Engineer: The target is an HMA domain-containing protein from Bacillota: MKDVFLKVDGIMCGKCVKKVTETLMGHQGIETVSISEDFKEVSVKIDENKIDVLQIGNIIEKIEDKSFKIIN

The starting minibinder is: SLQAIIVRILRRLIRQIKRLIKKVSPRKARILRRIVRVVRRLIRRGKASAYIVRNVRNVVIYGQKGKATESSMEDVLDELEEEAQ

Co-folded model of the target and the binder:
Amino acid sequence: MKDVFLKVDGIMCGKCVKKVTETLMGHQGIETVSISEDFKEVSVKIDENKIDVLQIGNIIEKIEDKSFKIIN
Amino acid sequence: SLQAIIVRILRRLIRQIKRLIKKVSPRKARILRRIVRVVRRLIRRGKASAYIVRNVRNVVIYGQKGKATESSMEDVLDELEEEAQ
Repeated sequence: MKDVFLKVDGIMCGKCVKKVTETLMGHQGIETVSISEDFKEVSVKIDENKIDVLQIGNIIEKIEDKSFKIIN
Repeated sequence: SLQAIIVRILRRLIRQIKRLIKKVSPRKARILRRIVRVVRRLIRRGKASAYIVRNVRNVVIYGQKGKATESSMEDVLDELEEEAQ
């Protein structure tokens, strides 16, 4: 298990937090998801044999109708 | 008081939203007007909070950048309506 951190632009409120969390938890290899109180950081505990940080960023950016972006 | 500070910030954010309404699509404008009404109700009922300020400020920030989608604005509206119950 590995902790990965992504900076995200475009999360505006708790309902967006729920959407990101539910979307990520639908993928194999994700154990936990948390989003910072300022909505700018996504923390994910992963099985690194099943999923990596690039796939997680792609999943977030592909959430429809939201305009989320991963920033480095 | 902390409550008075929060209300002052929210009234400033409402003014910024009213300016944004003039510059966005009719559907986004409709959502933003509903947000203003709910924020005013939260102020009247003494339910304003730092969390509400954060949500409303994000509407302004992302709305001014052209990065607030209708879906994201509706999510904020729904969140604020839940706080107003």

Analyst: Every structure and outcome here is computed, and none is measured.

Engineer: What does Arg54→Leu do in the binder?

Analyst: It is predicted to bind more tightly and becomes the running best. Both side chains at this helix 3 position rest against target Phe39. Leucine probably suits that ring because it offers a compact nonpolar surface with no charge to keep solvated.

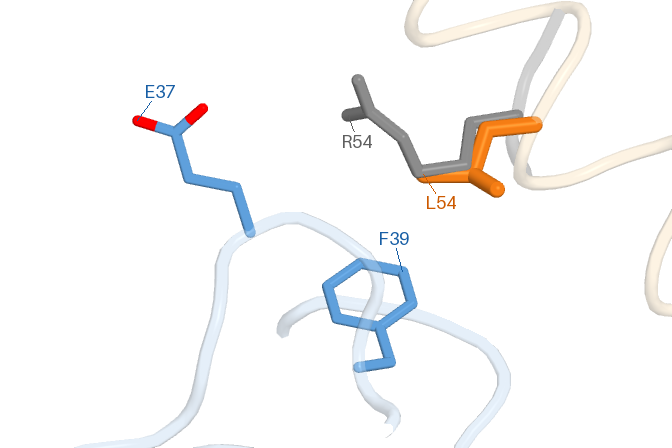
Arg54→Leu near target Glu37 and Phe39, with the old side chain gray, the new one orange and target residues blue. In every panel, a dashed line is a polar contact in that particular model; the text follows the consensus of the predictions, so the two can differ.

Engineer: What about adding Ile52→Thr/Asn55→Met?

Analyst: The calculation favors the pair, so both carry forward. Binder position 52 makes no lasting target contact either way. Met55, like the asparagine it replaces, lies against target Cys13, and its flexible thioether may suit cysteine better, though neither swap is isolated. Elsewhere, binder Asp78 now touches target Lys15, and binder Glu79 gains hydrogen bonds to the backbone of target Gly14 and Lys15.

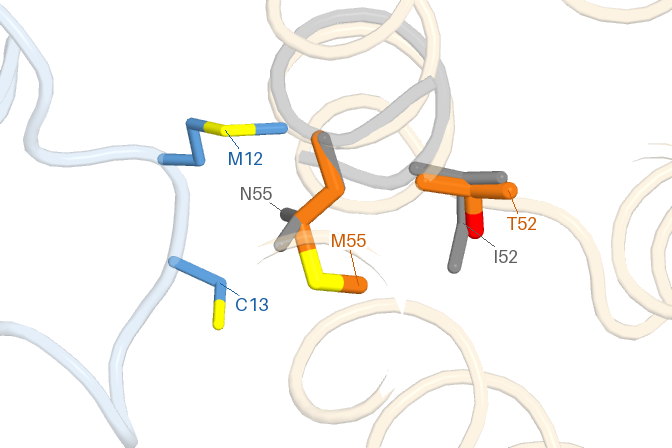
Ile52→Thr/Asn55→Met, with target Met12 and Cys13.

Engineer: And Met55→Asp/Asp78→Tyr?

Analyst: This variant is strongly disfavored by the calculation. It yields no reliable bound arrangement, so only the old contacts offer clues. Aspartate may be costly to bury where methionine meets target Cys13, while tyrosine replaces an acid beside target Lys15 with a bulky ring. Either could be responsible.

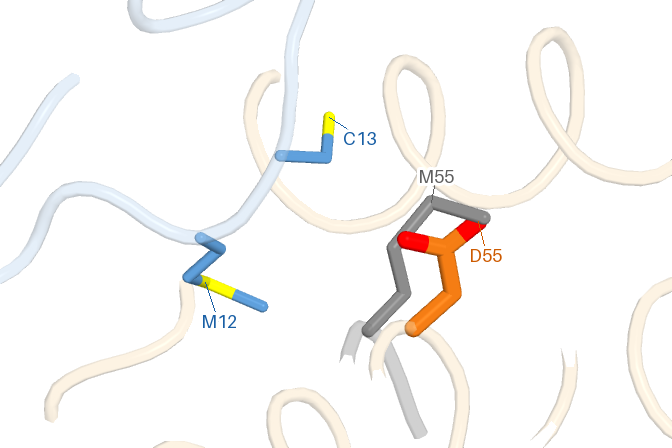
Met55→Asp, with target Met12 and Cys13.

Engineer: How does Asp78→Glu fare?

Analyst: Predicted binding is essentially unchanged, and the running best keeps Asp78. Either acid reaches target Lys15 from helix 4, so the extra length seems to add little.

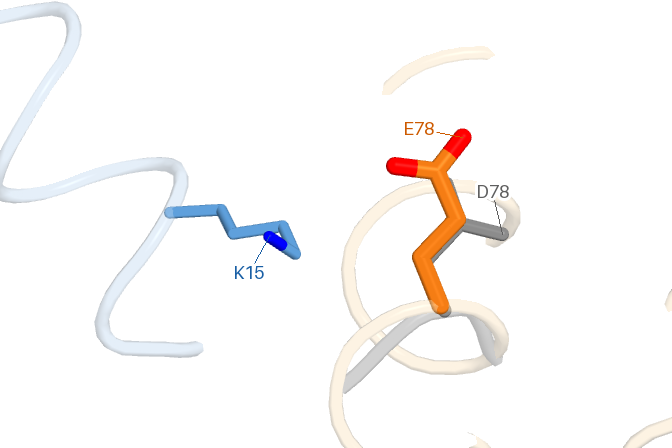
Asp78→Glu, with target Lys15.

Engineer: What happens with Lys67→Phe/Asp75→Val?

Analyst: It is predicted to bind far more weakly. In the running best, the binder's loop residue Lys67 forms a salt bridge with target Asp9, while binder Asp75 pairs with target Lys66 and touches target Lys15. Nonpolar replacements cannot form those bridges, but the variant's placement is uncertain and neither swap can be blamed alone.

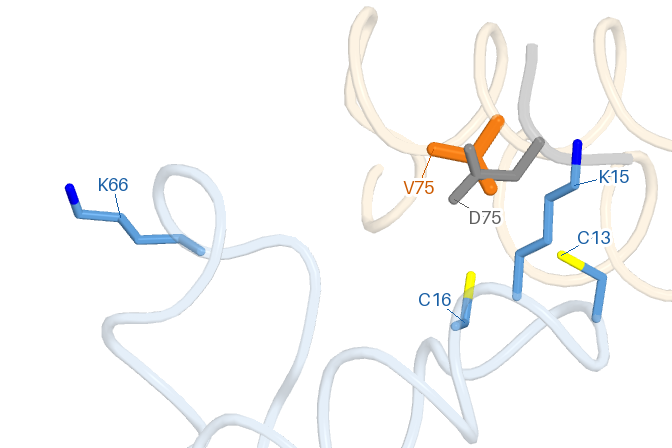
Asp75→Val, with target Cys13, Lys15, Cys16 and Lys66.

Engineer: And Asn58→Met/Asp78→Glu?

Analyst: The calculation finds little difference, so neither is kept. Binder Met58 stays against target Met12 but loses asparagine's hydrogen bond to that residue's backbone, and binder Glu78 still meets target Lys15. Added nonpolar contact may offset the missing bond.

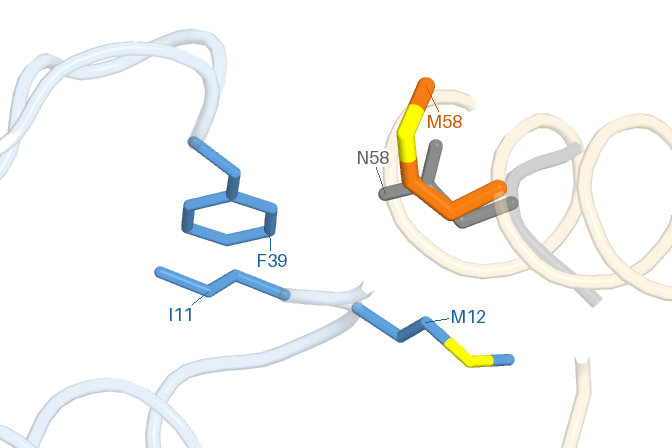
Asn58→Met, with target Ile11, Met12 and Phe39.

Engineer: What comes of Tyr62→His/Lys67→Glu?

Analyst: This pair is predicted to bind more weakly and is dropped. Binder Tyr62, on helix 3, covers target Asp9, Gly10 and Met12, hydrogen bonding to Asp9 and the Gly10 backbone. The shorter histidine retains only the Met12 contact. Binder Glu67 puts a like charge beside target Asp9, although it gains a backbone hydrogen bond to target Ser67 and a salt bridge with target Lys69. Binder Lys65 takes over the Asp9 bridge. These gains apparently fall short of the losses.

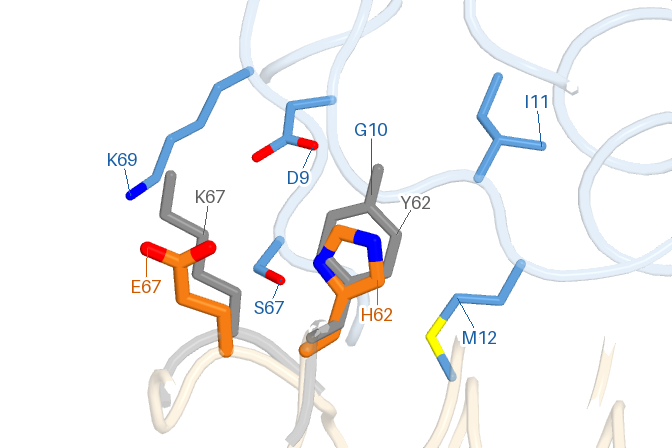
Tyr62→His/Lys67→Glu, with target Asp9, Gly10, Met12, Ser67 and Lys69.

Engineer: What about Tyr62→Ser/Thr69→Gln?

Analyst: The calculation strongly disfavors it, and no dependable complex emerges. Serine is probably too small to span tyrosine's patch. In the binder's loop, Thr69 fits against target Asp65, Lys66 and Ser67 and hydrogen bonds to the Asp65 backbone, an arrangement the longer glutamine might disturb.

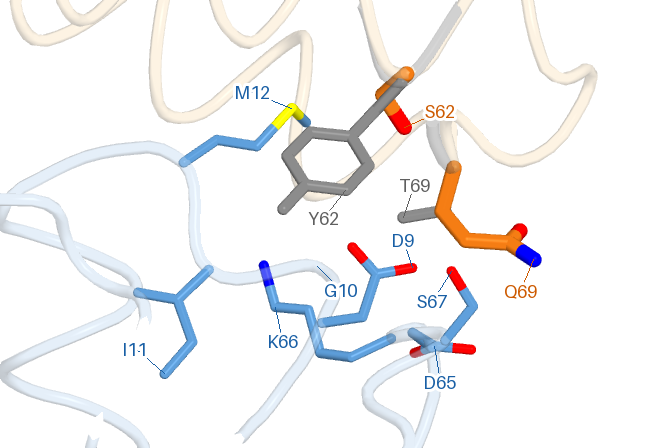
Tyr62→Ser/Thr69→Gln, with target Asp9, Gly10, Met12, Asp65, Lys66 and Ser67.

Engineer: And Tyr62→Asn/Ser71→Ala?

Analyst: That variant is predicted to bind much more weakly, with no convincing placement on the target. Binder Ser71, on helix 4, touches target Asp65 and hydrogen bonds to target Lys66 through both backbone and side chain. Alanine lacks its hydroxyl and asparagine lacks tyrosine's ring, so both losses may matter.

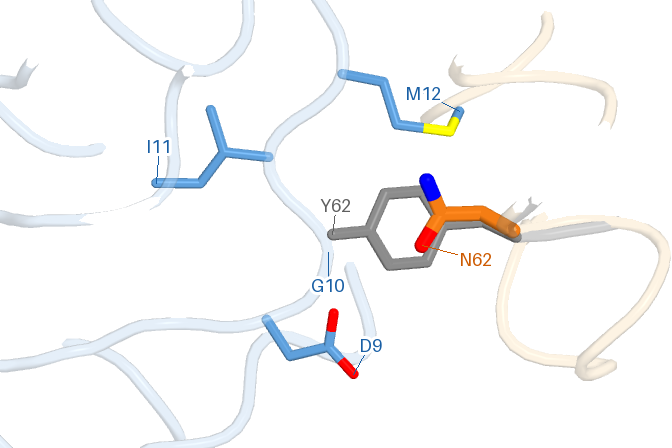
Tyr62→Asn, with target Asp9, Gly10, Ile11 and Met12.

Engineer: How does Ser72→Tyr/Glu79→Trp compare?

Analyst: It is heavily disfavored by the calculation, and its bound geometry is unresolved. The binder's small Ser72 sits against target Met12, where tyrosine may not fit. Tryptophan cannot reproduce glutamate's bonds to the backbone of target Gly14 and Lys15. Crowding and lost polar contacts are both plausible causes.

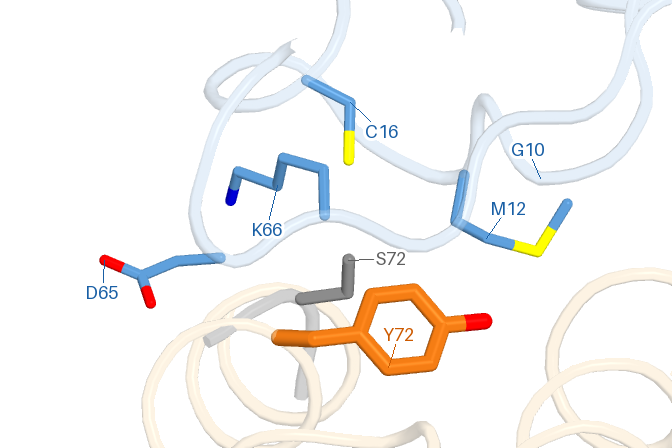
Ser72→Tyr, with target Gly10, Met12, Cys16, Asp65 and Lys66.

Engineer: What does Lys67→Glu do alone?

Analyst: Predicted binding stays about level, and the running best stands. Glutamate brings negative charge near target Asp9, but binder Lys65 picks up the salt bridge, which may compensate. This suggests that histidine is the main liability in Tyr62→His/Lys67→Glu.

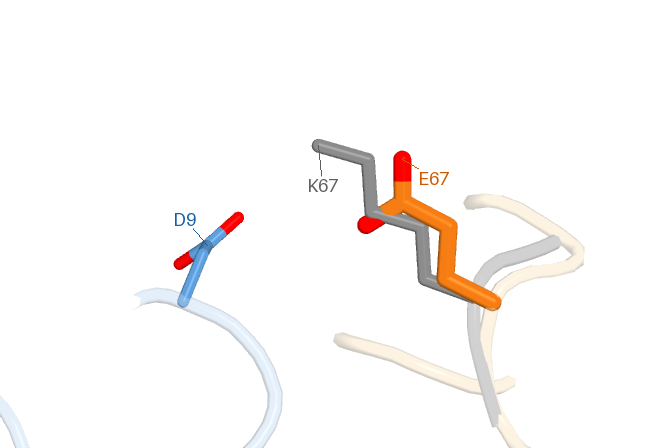
Lys67→Glu, with target Asp9.

Engineer: And Gln16→Leu/Ser72→Asp?

Analyst: The calculation has no clear preference, so neither carries forward. Binder position 16, on helix 1, has no persistent target contact. Binder Asp72 still touches target Met12, adding a salt bridge to target Lys66 and a hydrogen bond to target Ser67. Meanwhile, binder Lys67 loses its bridge to target Asp9 and binder Ser71 no longer nestles against target Lys66, so the changes may cancel.

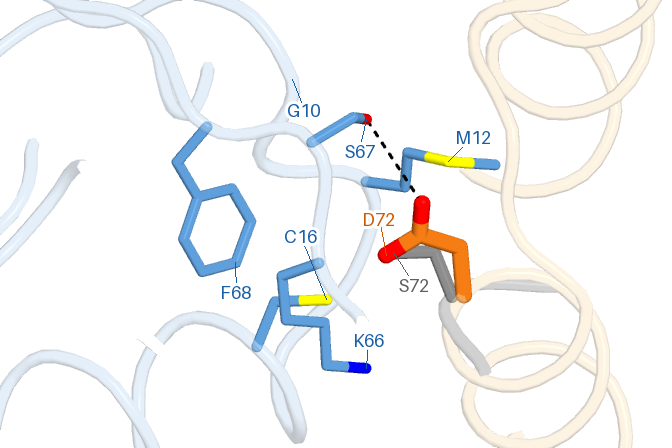
Ser72→Asp, with target Met12, Lys66 and Ser67.

Engineer: What about Met73→Leu/Ala84→Asp?

Analyst: It is predicted to bind about as tightly, and is not adopted. Both swaps lie on binder helix 4. Position 73 only grazes target Met12 with either side chain, and position 84 makes no regular contact, which fits the lack of effect.

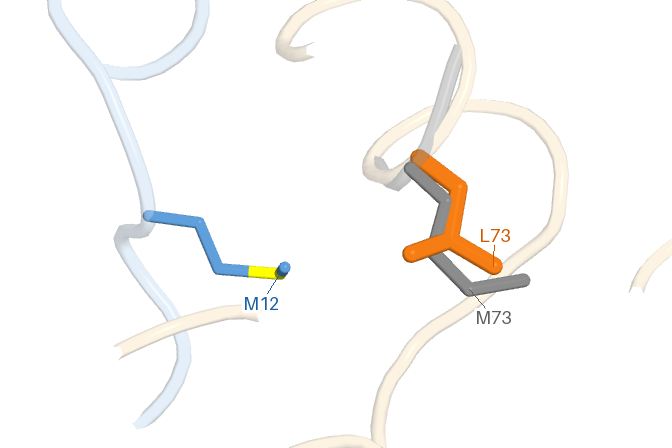
Met73→Leu, with target Met12.

Engineer: How does Ser71→Asp/Ser72→Asn turn out?

Analyst: The calculation disfavors it. Binder Asp71 stays against target Asp65 but trades serine's close fit and hydrogen bonds with target Lys66 for a salt bridge. Binder Asn72 keeps touching target Met12 and bonds to that same lysine, while binder Glu79 settles against target Cys13 and Gly14. Despite these additions, the serines' compact geometry may suit this spot better.

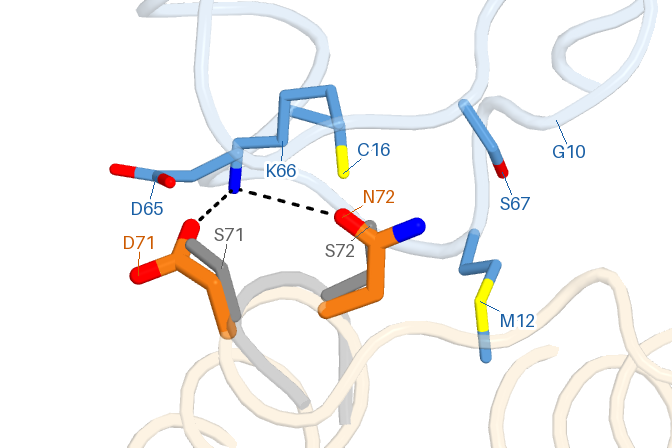
Ser71→Asp/Ser72→Asn, with target Met12, Asp65 and Lys66.

Engineer: And Ala50→Glu/Lys67→Glu?

Analyst: This variant is predicted to bind more tightly and becomes the running best. Binder Glu67 again sits near target Asp9, with binder Lys65 supplying the bridge, and binder Glu79 gains contact with target Cys13 and Gly14. Since Lys67→Glu alone changes little, Ala50→Glu appears to contribute, by itself or in combination. That helix 3 position has no stable target contact before or after, so the contacts do not explain how.

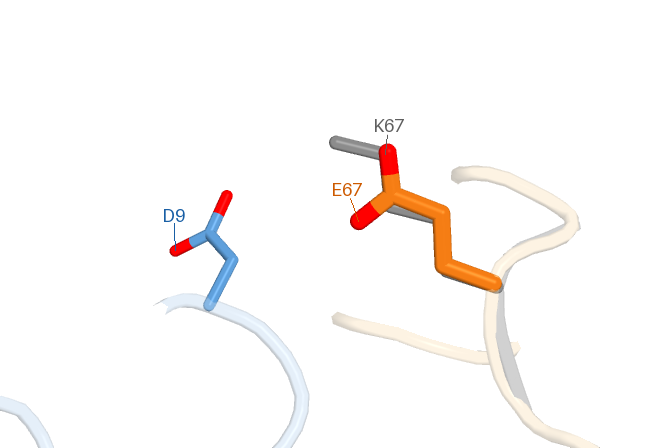
Lys67→Glu, with target Asp9.

Engineer: What does Tyr51→Phe/Leu54→Tyr do?

Analyst: It is predicted to bind far more weakly. Binder Phe51 still meets target Phe39 but lacks the hydroxyl that bonds to the target's Gly14 backbone. Binder Tyr54 also touches Phe39 and reaches target Asp38, hydrogen bonding to its backbone, while binder Glu79 loses its close fit against target Cys13 and Gly14. The missing hydroxyl, the added bulk or both could be responsible.

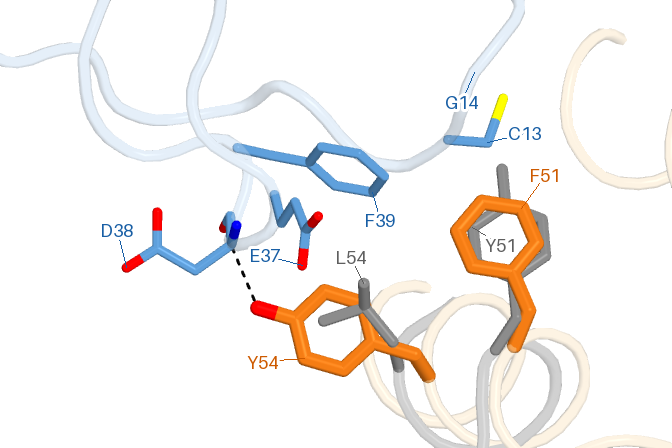
Tyr51→Phe/Leu54→Tyr, with target Cys13, Gly14, Asp38 and Phe39.

Engineer: Which design comes out best overall?

Analyst: The one carrying Ala50→Glu/Ile52→Thr/Arg54→Leu/Asn55→Met/Lys67→Glu, which is predicted to bind far more tightly than the start: SLQAIIVRILRRLIRQIKRLIKKVSPRKARILRRIVRVVRRLIRRGKASEYTVLMVRNVVIYGQKGEATESSMEDVLDELEEEAQ

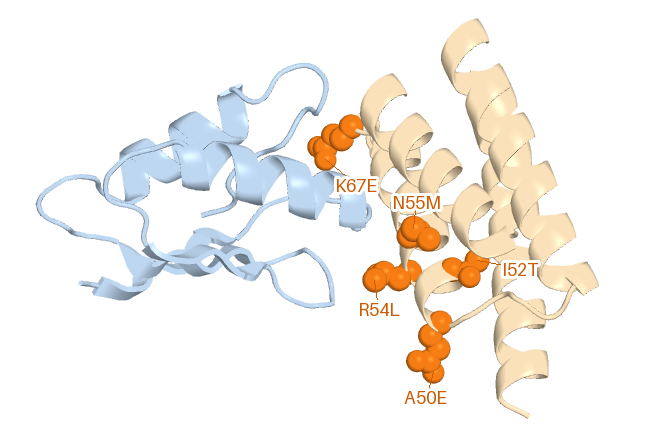
The final complex, with the target pale blue, the binder pale orange and side chains that differ from the start as orange spheres.

Engineer: What does this target want from a binder?

Analyst: The predictions favor a nonpolar center, with binder Leu54 against target Phe39, binder Met55 and Val76 against target Cys13, and binder Val59 and Ala68 around target Met12. The favored design also hydrogen bonds to the target's backbone, through binder Tyr51, Asn58, Tyr62, Thr69 and Glu79, although the Asn58 bond appears dispensable.

Around that center, binder Ser71 and Asp75 engage target Lys66, the acids of helix 4 surround target Lys15, and a lysine at binder position 65 or 67 pairs with target Asp9. Binder Glu50 is favored alongside Glu67 for reasons that remain unclear.

The predictions argue against shrinking binder Tyr62, since every variant that does so is disfavored. They also caution against an acid at binder position 55, nonpolar residues at 67 and 75, replacing Ser71 or Thr69, large aromatics at 54, 72, 78 or 79, and removing the Tyr51 hydroxyl. These warnings all come from paired swaps, so each position's share is uncertain.